Editing a minibinder against a putative nucleoredoxin-like protein

The starting design was a helical minibinder of 77 residues that sat with its second and third helices against a largely helical patch of its target, putative nucleoredoxin-like protein 2 from Aspidochirotida.

Target sequence: MKPSLTEIGRTAQIRMNIFEGKTLWRLTEEQESPVDVKETLKDKVVGLYFTAKWSPPCQEFMPLLCEVYQQLIERKLPFEIVHISCDKDQVEMKETLQKFRVCWPYLGFADKHTSDLVEQFNIIAVPKLIILSPDGEVISETGRKEVADRGIVCFKFWQCAAKID

Starting design: NQEELRKEVEKDIKEFKAFQEELLKGPVTKADPDRAVDIAFAIFDKIVKLKNGKDLMDRLFDIHAEFQKRVREQRAQ

Modelled complex:
């Protein structure tokens, strides 16, 4: 049986190429380094995390997300976050990454792709966590709630939901 | 076969809930949430193999979420 990802129009839209031609970065201490987008996201559940320093709910959610992310990584589970800053400038974005010692990849500040993604996913408030299957299908638009309610087992919920549907 | 796997998962979920209730009779240790996560993950891995496992997935998820809530309440006291 072929997976649903073989649907013609949807397969073209769902390819894990939403970051094709874009550079993702990691911040270690004060050093930015580019990441291999294809290898970093390959075969993983991916969380698109829209966030901003000026949002008090983002400040409340960030530590919880960091804790869940760290536990998933320690268990070597195939999960990755892509940080999409809605901050006013690069300084605020980097201050946030440093404050929370974020080790997940981020989209470069002021990249046009940020506004494209905000429009594509109809982001009207932050924080927002969109969960993508390894094939690039959206499996949840309420990832913030799932992380908050369920902690680390949210990953298995996402993994099961992608296969059951 | 699917029916045998489903019965196995149902049994595992009942045992997991009983395990949680036993832990909650006293102070939950720092290692107990990690053990609970490992057990939940093992059951989720079986559910992934079921064709009609959504109800069991939802049930397991609710059971574990309730456990996490009660652990947080115990630690807040």
């Amino acid at each position: 049986m072929k997976p649903s990802l073989t649907e013609i129009g949807r397969t073209a839209q769902i390819r894990m190429n939403i970051f094709e031609g874009k550079t993702l970065w990691r911040l270690t201490e004060e050093q930015e380094s580019p990441v291999d987008v294809k290898e970093t996201l390959k075969d993983k559940v991916v969380g698109l995390y829209f966030t901003a320093k000026w949002s008090p709910p983002c400040q409340e959610f960030m530590p919880l997300l960091c804790e869940v992310y760290q536990q998933l990584i320690e268990r070597k589970l195939p999960f990755e976050i892509v940080h999409i800053s809605c901050d006013k400038d690069q300084v605020e974005m980097k201050e946030t990454l440093q404050k929370f010692r974020v080790c997940w990849p981020y989209l470069g500040f002021a990249d046009k792709h940020t506004s494209d993604l905000v429009e594509q996913f109809n982001i009207i408030a932050v924080p927002k966590l969109i969960i993508l299957s390894p094939d690039g299908e959206v499996i949840s638009e309420t990832g913030r709630k799932e992380v908050a309610d369920r902690g680390i087992v949210c990953f298995k919920f996402w993994q099961c939901a992608a296969k059951i549907d | 076969n699917q029916e045998e796997l489903r019965k196995e998962v149902e049994k595992d979920i009942k045992e997991f809930k009983a395990f949680q209730e036993e832990l909650l009779k006293g102070p939950v240790t720092k290692a107990d949430p990690d053990r609970a996560v490992d057990i939940a993950f093992a059951i989720f891995d079986k559910i992934v193999k079921l064709k009609n496992g959504k109800d069991l997935m939802d049930r397991l998820f609710d059971i574990h979420a309730e456990f996490q809530k009660r652990v947080r309440e115990q630690r807040a006291q």

From helix 2, the binder's V37, F41 and F44 covered a surface formed by target R75, L77, I152, V153 and K156, while V48 reached target C160 and K163. From helix 3, M57, F61 and H64 lay along target R150, V153, F157, C160 and I164. Salt bridges bordered this packing, joining binder D34 and D38 to target R75, D45 to target K156, and D62 to target R150.

A script chose the binder edits and applied them to the best design so far, called the incumbent. All structures and changes in binding were computed, and none was checked by experiment.

Design 1. D45->Y lowered computed binding. The aspartate, on helix 2, had formed a salt bridge with target K156. Tyrosine is bulkier and uncharged, so it probably made a poorer partner for the lysine, although the edited binder could not be placed reliably enough to show its contacts. The starting design remained the incumbent.

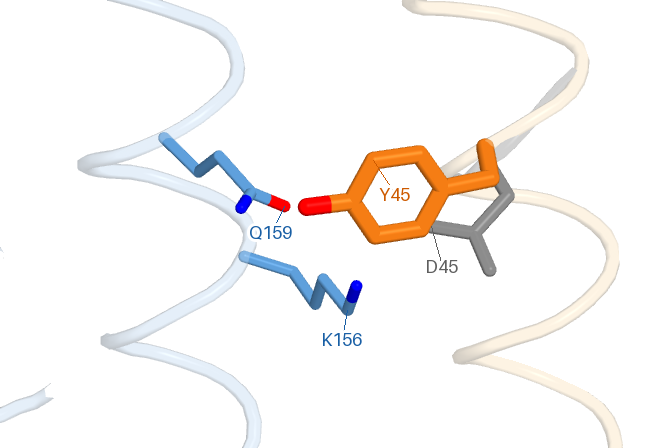
D45->Y laid onto the earlier pose near target K156 and Q159, with the old side chain in gray, the new one in orange and target residues in blue. Here and below, any dashes link polar atoms that lie close in one sampled model; the discussion ignores those that don't recur across predictions.

Design 2. With K54->V, the design ranked about the same, and the edit was dropped. This helix 3 lysine had only grazed target I164, and valine made no lasting contact. The pose shifted: binder F44 gained packing against target F157, V48 and M57 left target C160, and D34 traded its salt bridge with target R75 for a backbone hydrogen bond while approaching the like charge of target E74. These changes may have offset one another.

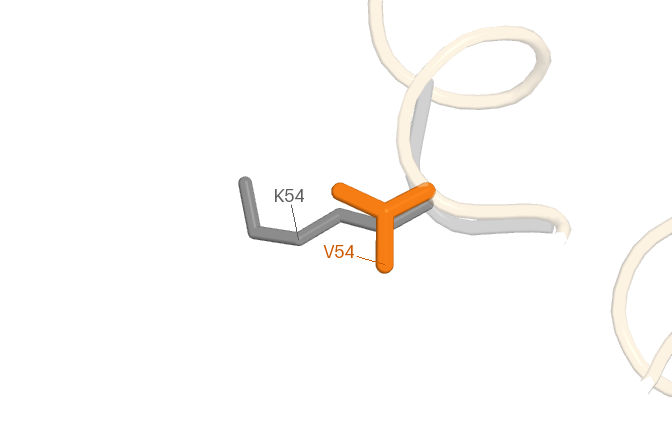
K54->V, with the old binder laid onto the new pose and no target residue near enough to draw.

Design 3. The predicted effect of Q68->Y was positive. From helix 3, glutamine had only brushed target residues D149 through I152, whereas tyrosine settled against target D149, R150 and G151. Glycine leaves the backbone accessible, which plausibly suited a broad, flat ring. Binder R72 also gained a hydrogen bond to the backbone of target A148, and F61 reached target K156. This design became the incumbent.

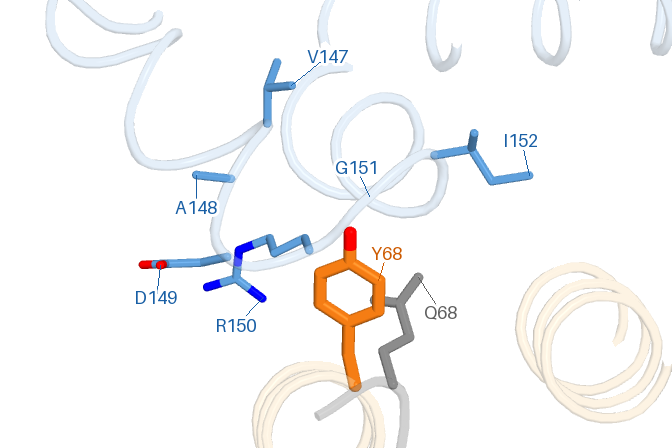
Q68->Y beside the target stretch from V147 to I152.

Design 4. F41->D + H64->M ranked far worse and was discarded. Binder F41 had rested against target L77, V153 and K156, and H64 against target V153. No dependable pose emerged for the new design. Placing a carboxylate against leucine and valine was a likely cost, since a charge loses favorable interactions with water on burial, but the blame could not be divided between the edits.

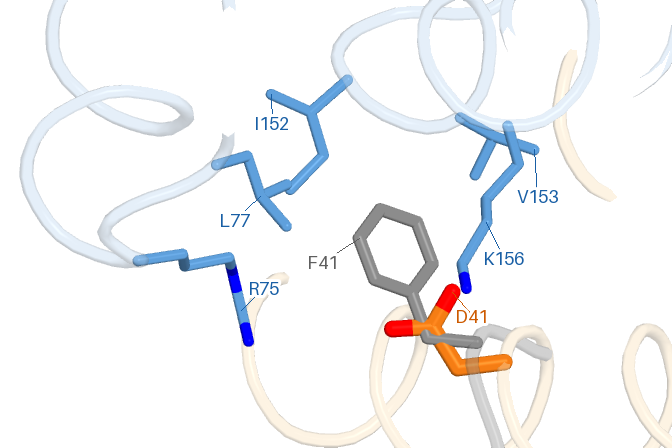
F41->D among target R75, L77, I152, V153 and K156.

Design 5. Computed binding went down with F41->M. Methionine kept this helix 2 position nonpolar, but the pose was too uncertain to show whether it still met target L77, V153 and K156. Together with the previous design, this suggested that the site favored the size and rigid shape of phenylalanine as well as its hydrophobicity. F41 stayed.

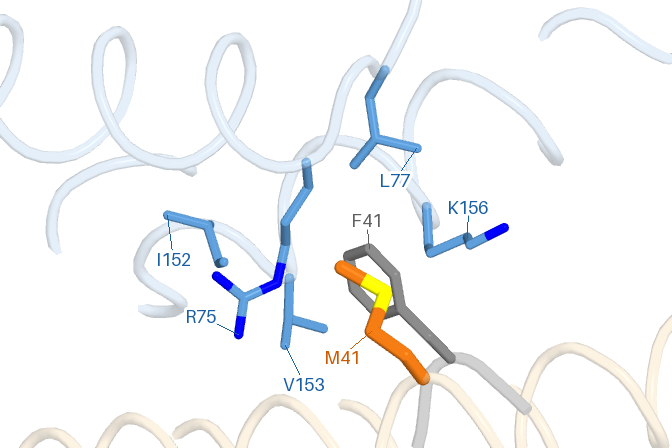
F41->M with target R75, L77, I152, V153 and K156 around it.

Design 6. M57->F left computed binding essentially unchanged. The helix 3 methionine had touched target C160, and phenylalanine extended to target F157 and I164 as well. Among other adjustments, binder D62 formed a salt bridge with target R150, and F61 exchanged target K156 for C154. Wider contact brought no evident advantage, and M57 was retained.

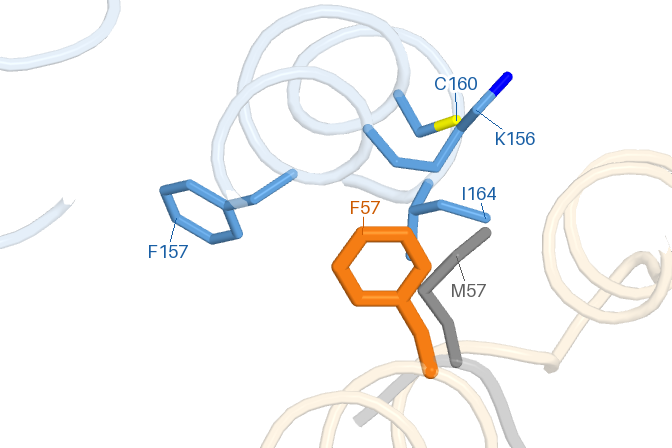
M57->F near target K156, F157, C160 and I164.

Design 7. F61->Y + Y68->T, both on helix 3, had a negative predicted effect. Y61 preserved the packing against target R150, V153 and F157 but lost K156. The short threonine gave up the ring's contacts with target D149, R150 and G151, and binder R72 lost its hydrogen bond to target A148. Undoing the gains of design 3 was a plausible cause, though a cost from Y61 could not be excluded. Neither edit was kept.

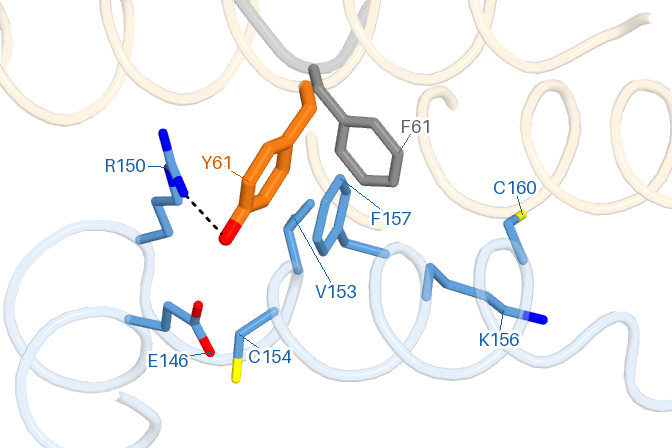
F61->Y with nearby target residues, including R150, V153, K156 and F157.

Design 8. With A40->F, computed binding went up sharply. Alanine, on helix 2, had made no persistent contact, but phenylalanine reached target V153 and K156. The ring probably filled unused space against the valine and the hydrocarbon part of the lysine. The gain came despite the loss of binder D45's salt bridge, F44's contact with target V153 and F61's contact with target R150. This design became the incumbent.

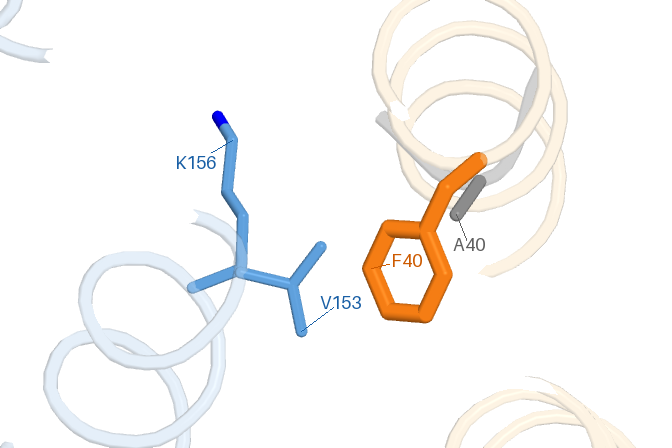
A40->F facing target V153 and K156.

Design 9. For F40->A + N52->D, the predicted effect was strongly negative. Alanine only skimmed target V153, and the return of binder D45's salt bridge did not compensate. Binder position 52, in a loop, made no sustained target contact as either residue. Given design 8, removal of the ring was the likely cause, although N52->D was never tested alone. The incumbent stood.

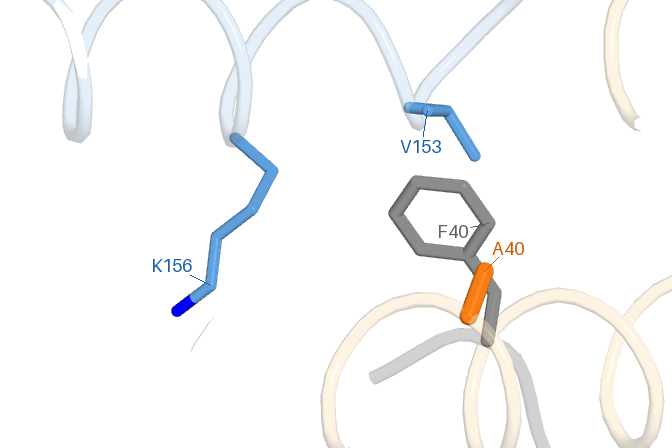
F40->A opposite target V153 and K156.

Design 10. F61->L ranked about level with the incumbent. Phenylalanine had contacted target K156, F157 and C160, while the smaller leucine met target R150 and F157. Binder F40 and F44 now also reached target F157 and D45 regained its salt bridge, but M57 left target C160. The neighboring rings appeared to make up for the one removed. The edit was not adopted here.

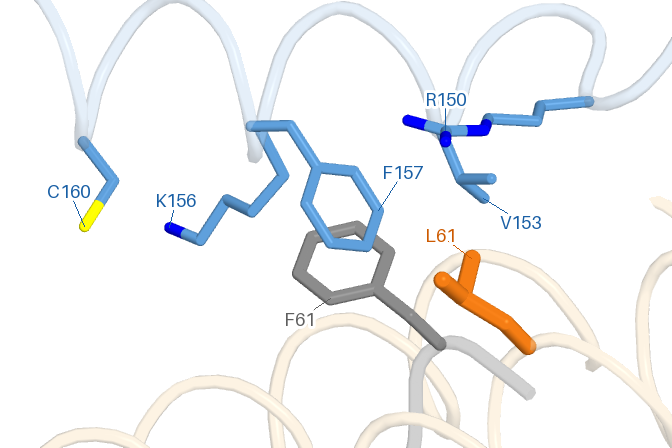
F61->L among target R150, V153, K156, F157 and C160.

Design 11. The predicted effect of N52->G + F61->L was roughly neutral. Leucine retained only target F157 from the phenylalanine's contacts, and its neighbors rearranged as in design 10. The loop glycine, like the asparagine before it, had no regular contact with the target. The incumbent was unchanged.

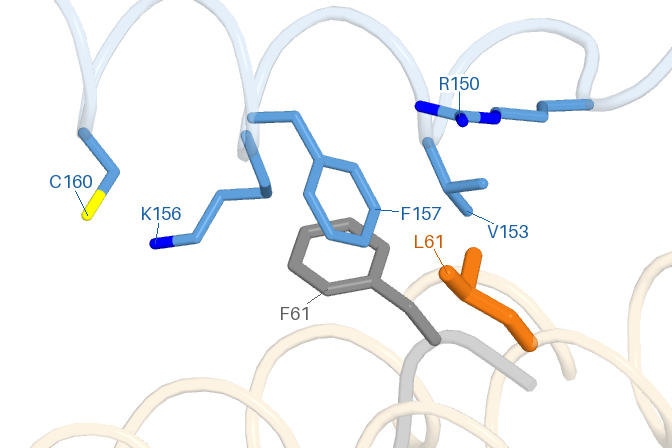
F61->L in the paired design, with target R150, V153, K156, F157 and C160.

Design 12. Q20->L + F61->L + H64->Y ranked better, and all three edits were carried forward. L61 and its neighbors behaved as in design 10, where the leucine alone had been neutral, so the gain presumably required at least one of the other edits. Y64 lay against target V153 as histidine had, perhaps offering it a larger, less polar ring. L20, on helix 1, made no steady contact, nor had the glutamine. Their contributions could not be separated.

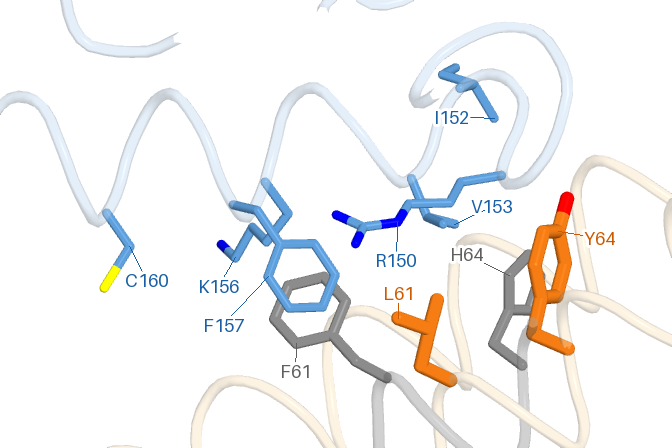
F61->L and H64->Y beside target R150, I152, V153, K156, F157 and C160.

Design 13. N52->G alone made no appreciable difference to computed binding. Neither loop residue engaged the target, consistent with design 11, and the edit was set aside.

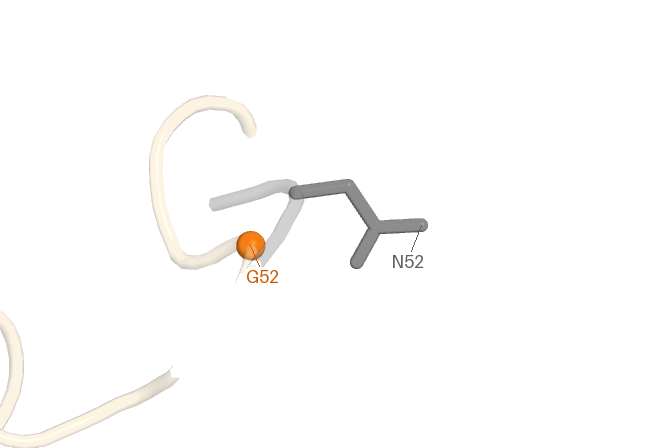
N52->G, with no target residue close enough to draw.

Design 14. Computed binding went up with I13->M + N52->G, and this design became the incumbent. Because the glycine alone had been neutral, the result pointed to M13 on helix 1, by itself or together with G52. Neither position held a target contact before or after. Binder M57 moved from target F157 to C160, and R72 lost its packing against target L64. These contacts did not explain the gain.

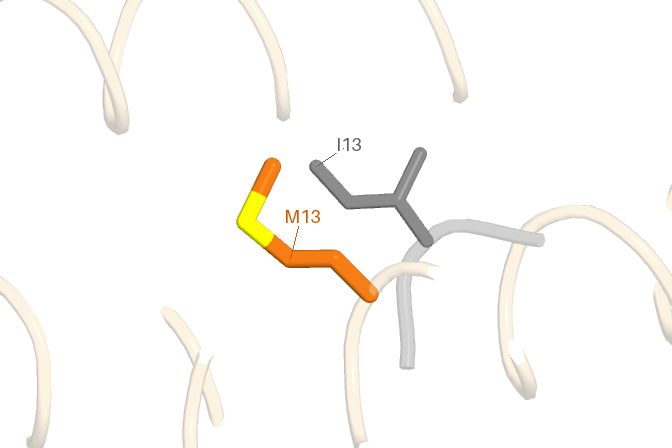
I13->M, with no target residue within drawing range.

Design 15. R72->K ranked about the same. Lysine preserved the hydrogen bond from helix 3 to the backbone of target A148, suggesting that either long, positively charged donor could serve. Arginine was retained.

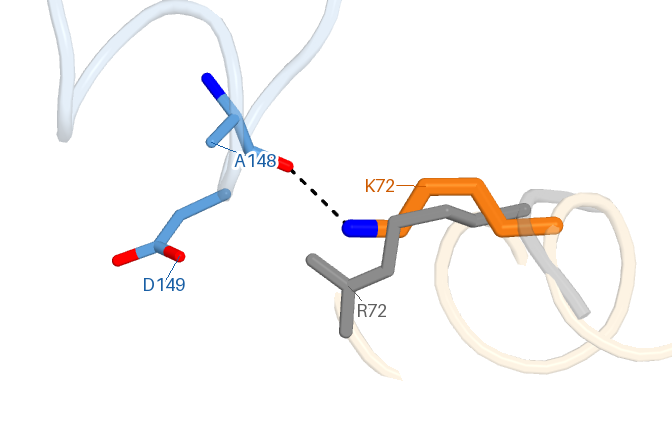
R72->K next to target A148 and D149.

The best design overall was design 14, which carried I13->M + Q20->L + A40->F + N52->G + F61->L + H64->Y + Q68->Y. It ranked far better than the start, and its interface was predicted with confidence.

Final design: NQEELRKEVEKDMKEFKAFLEELLKGPVTKADPDRAVDIFFAIFDKIVKLKGGKDLMDRLLDIYAEFYKRVREQRAQ

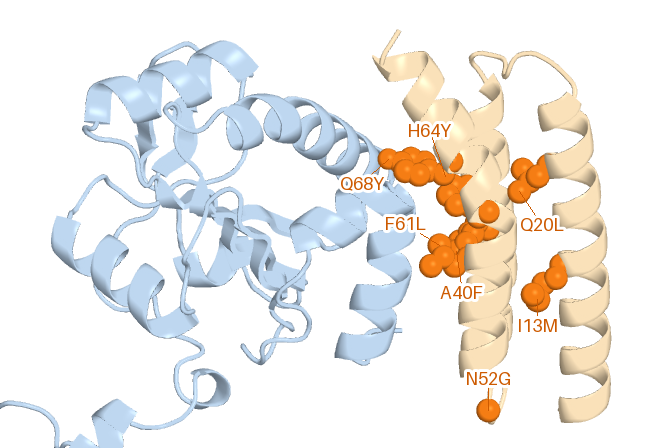
The whole final complex, with the target in pale blue, the binder in pale orange and side chains that differ from the start as orange spheres.

The predictions favored a binder that covered target V153, F157 and the hydrocarbon part of K156 with large nonpolar side chains. Binder F40, F41 and F44 formed this center, with F40 giving the largest gain and V37 extending the packing to target I152. On helix 3, tyrosine was favored at 68, against target D149 through G151. Position 61 accepted leucine or phenylalanine, 57 accepted methionine or phenylalanine, and Y64 was supported only as part of a combination. Around the center, the favored design kept acidic D34, D38 and D45 opposite target R75 and K156, and a hydrogen bond donor at 72 for the backbone of target A148. The predictions argued against replacing F41 with methionine or D45 with tyrosine and, less directly, against a charge at 41 or small side chains at 40 and 68.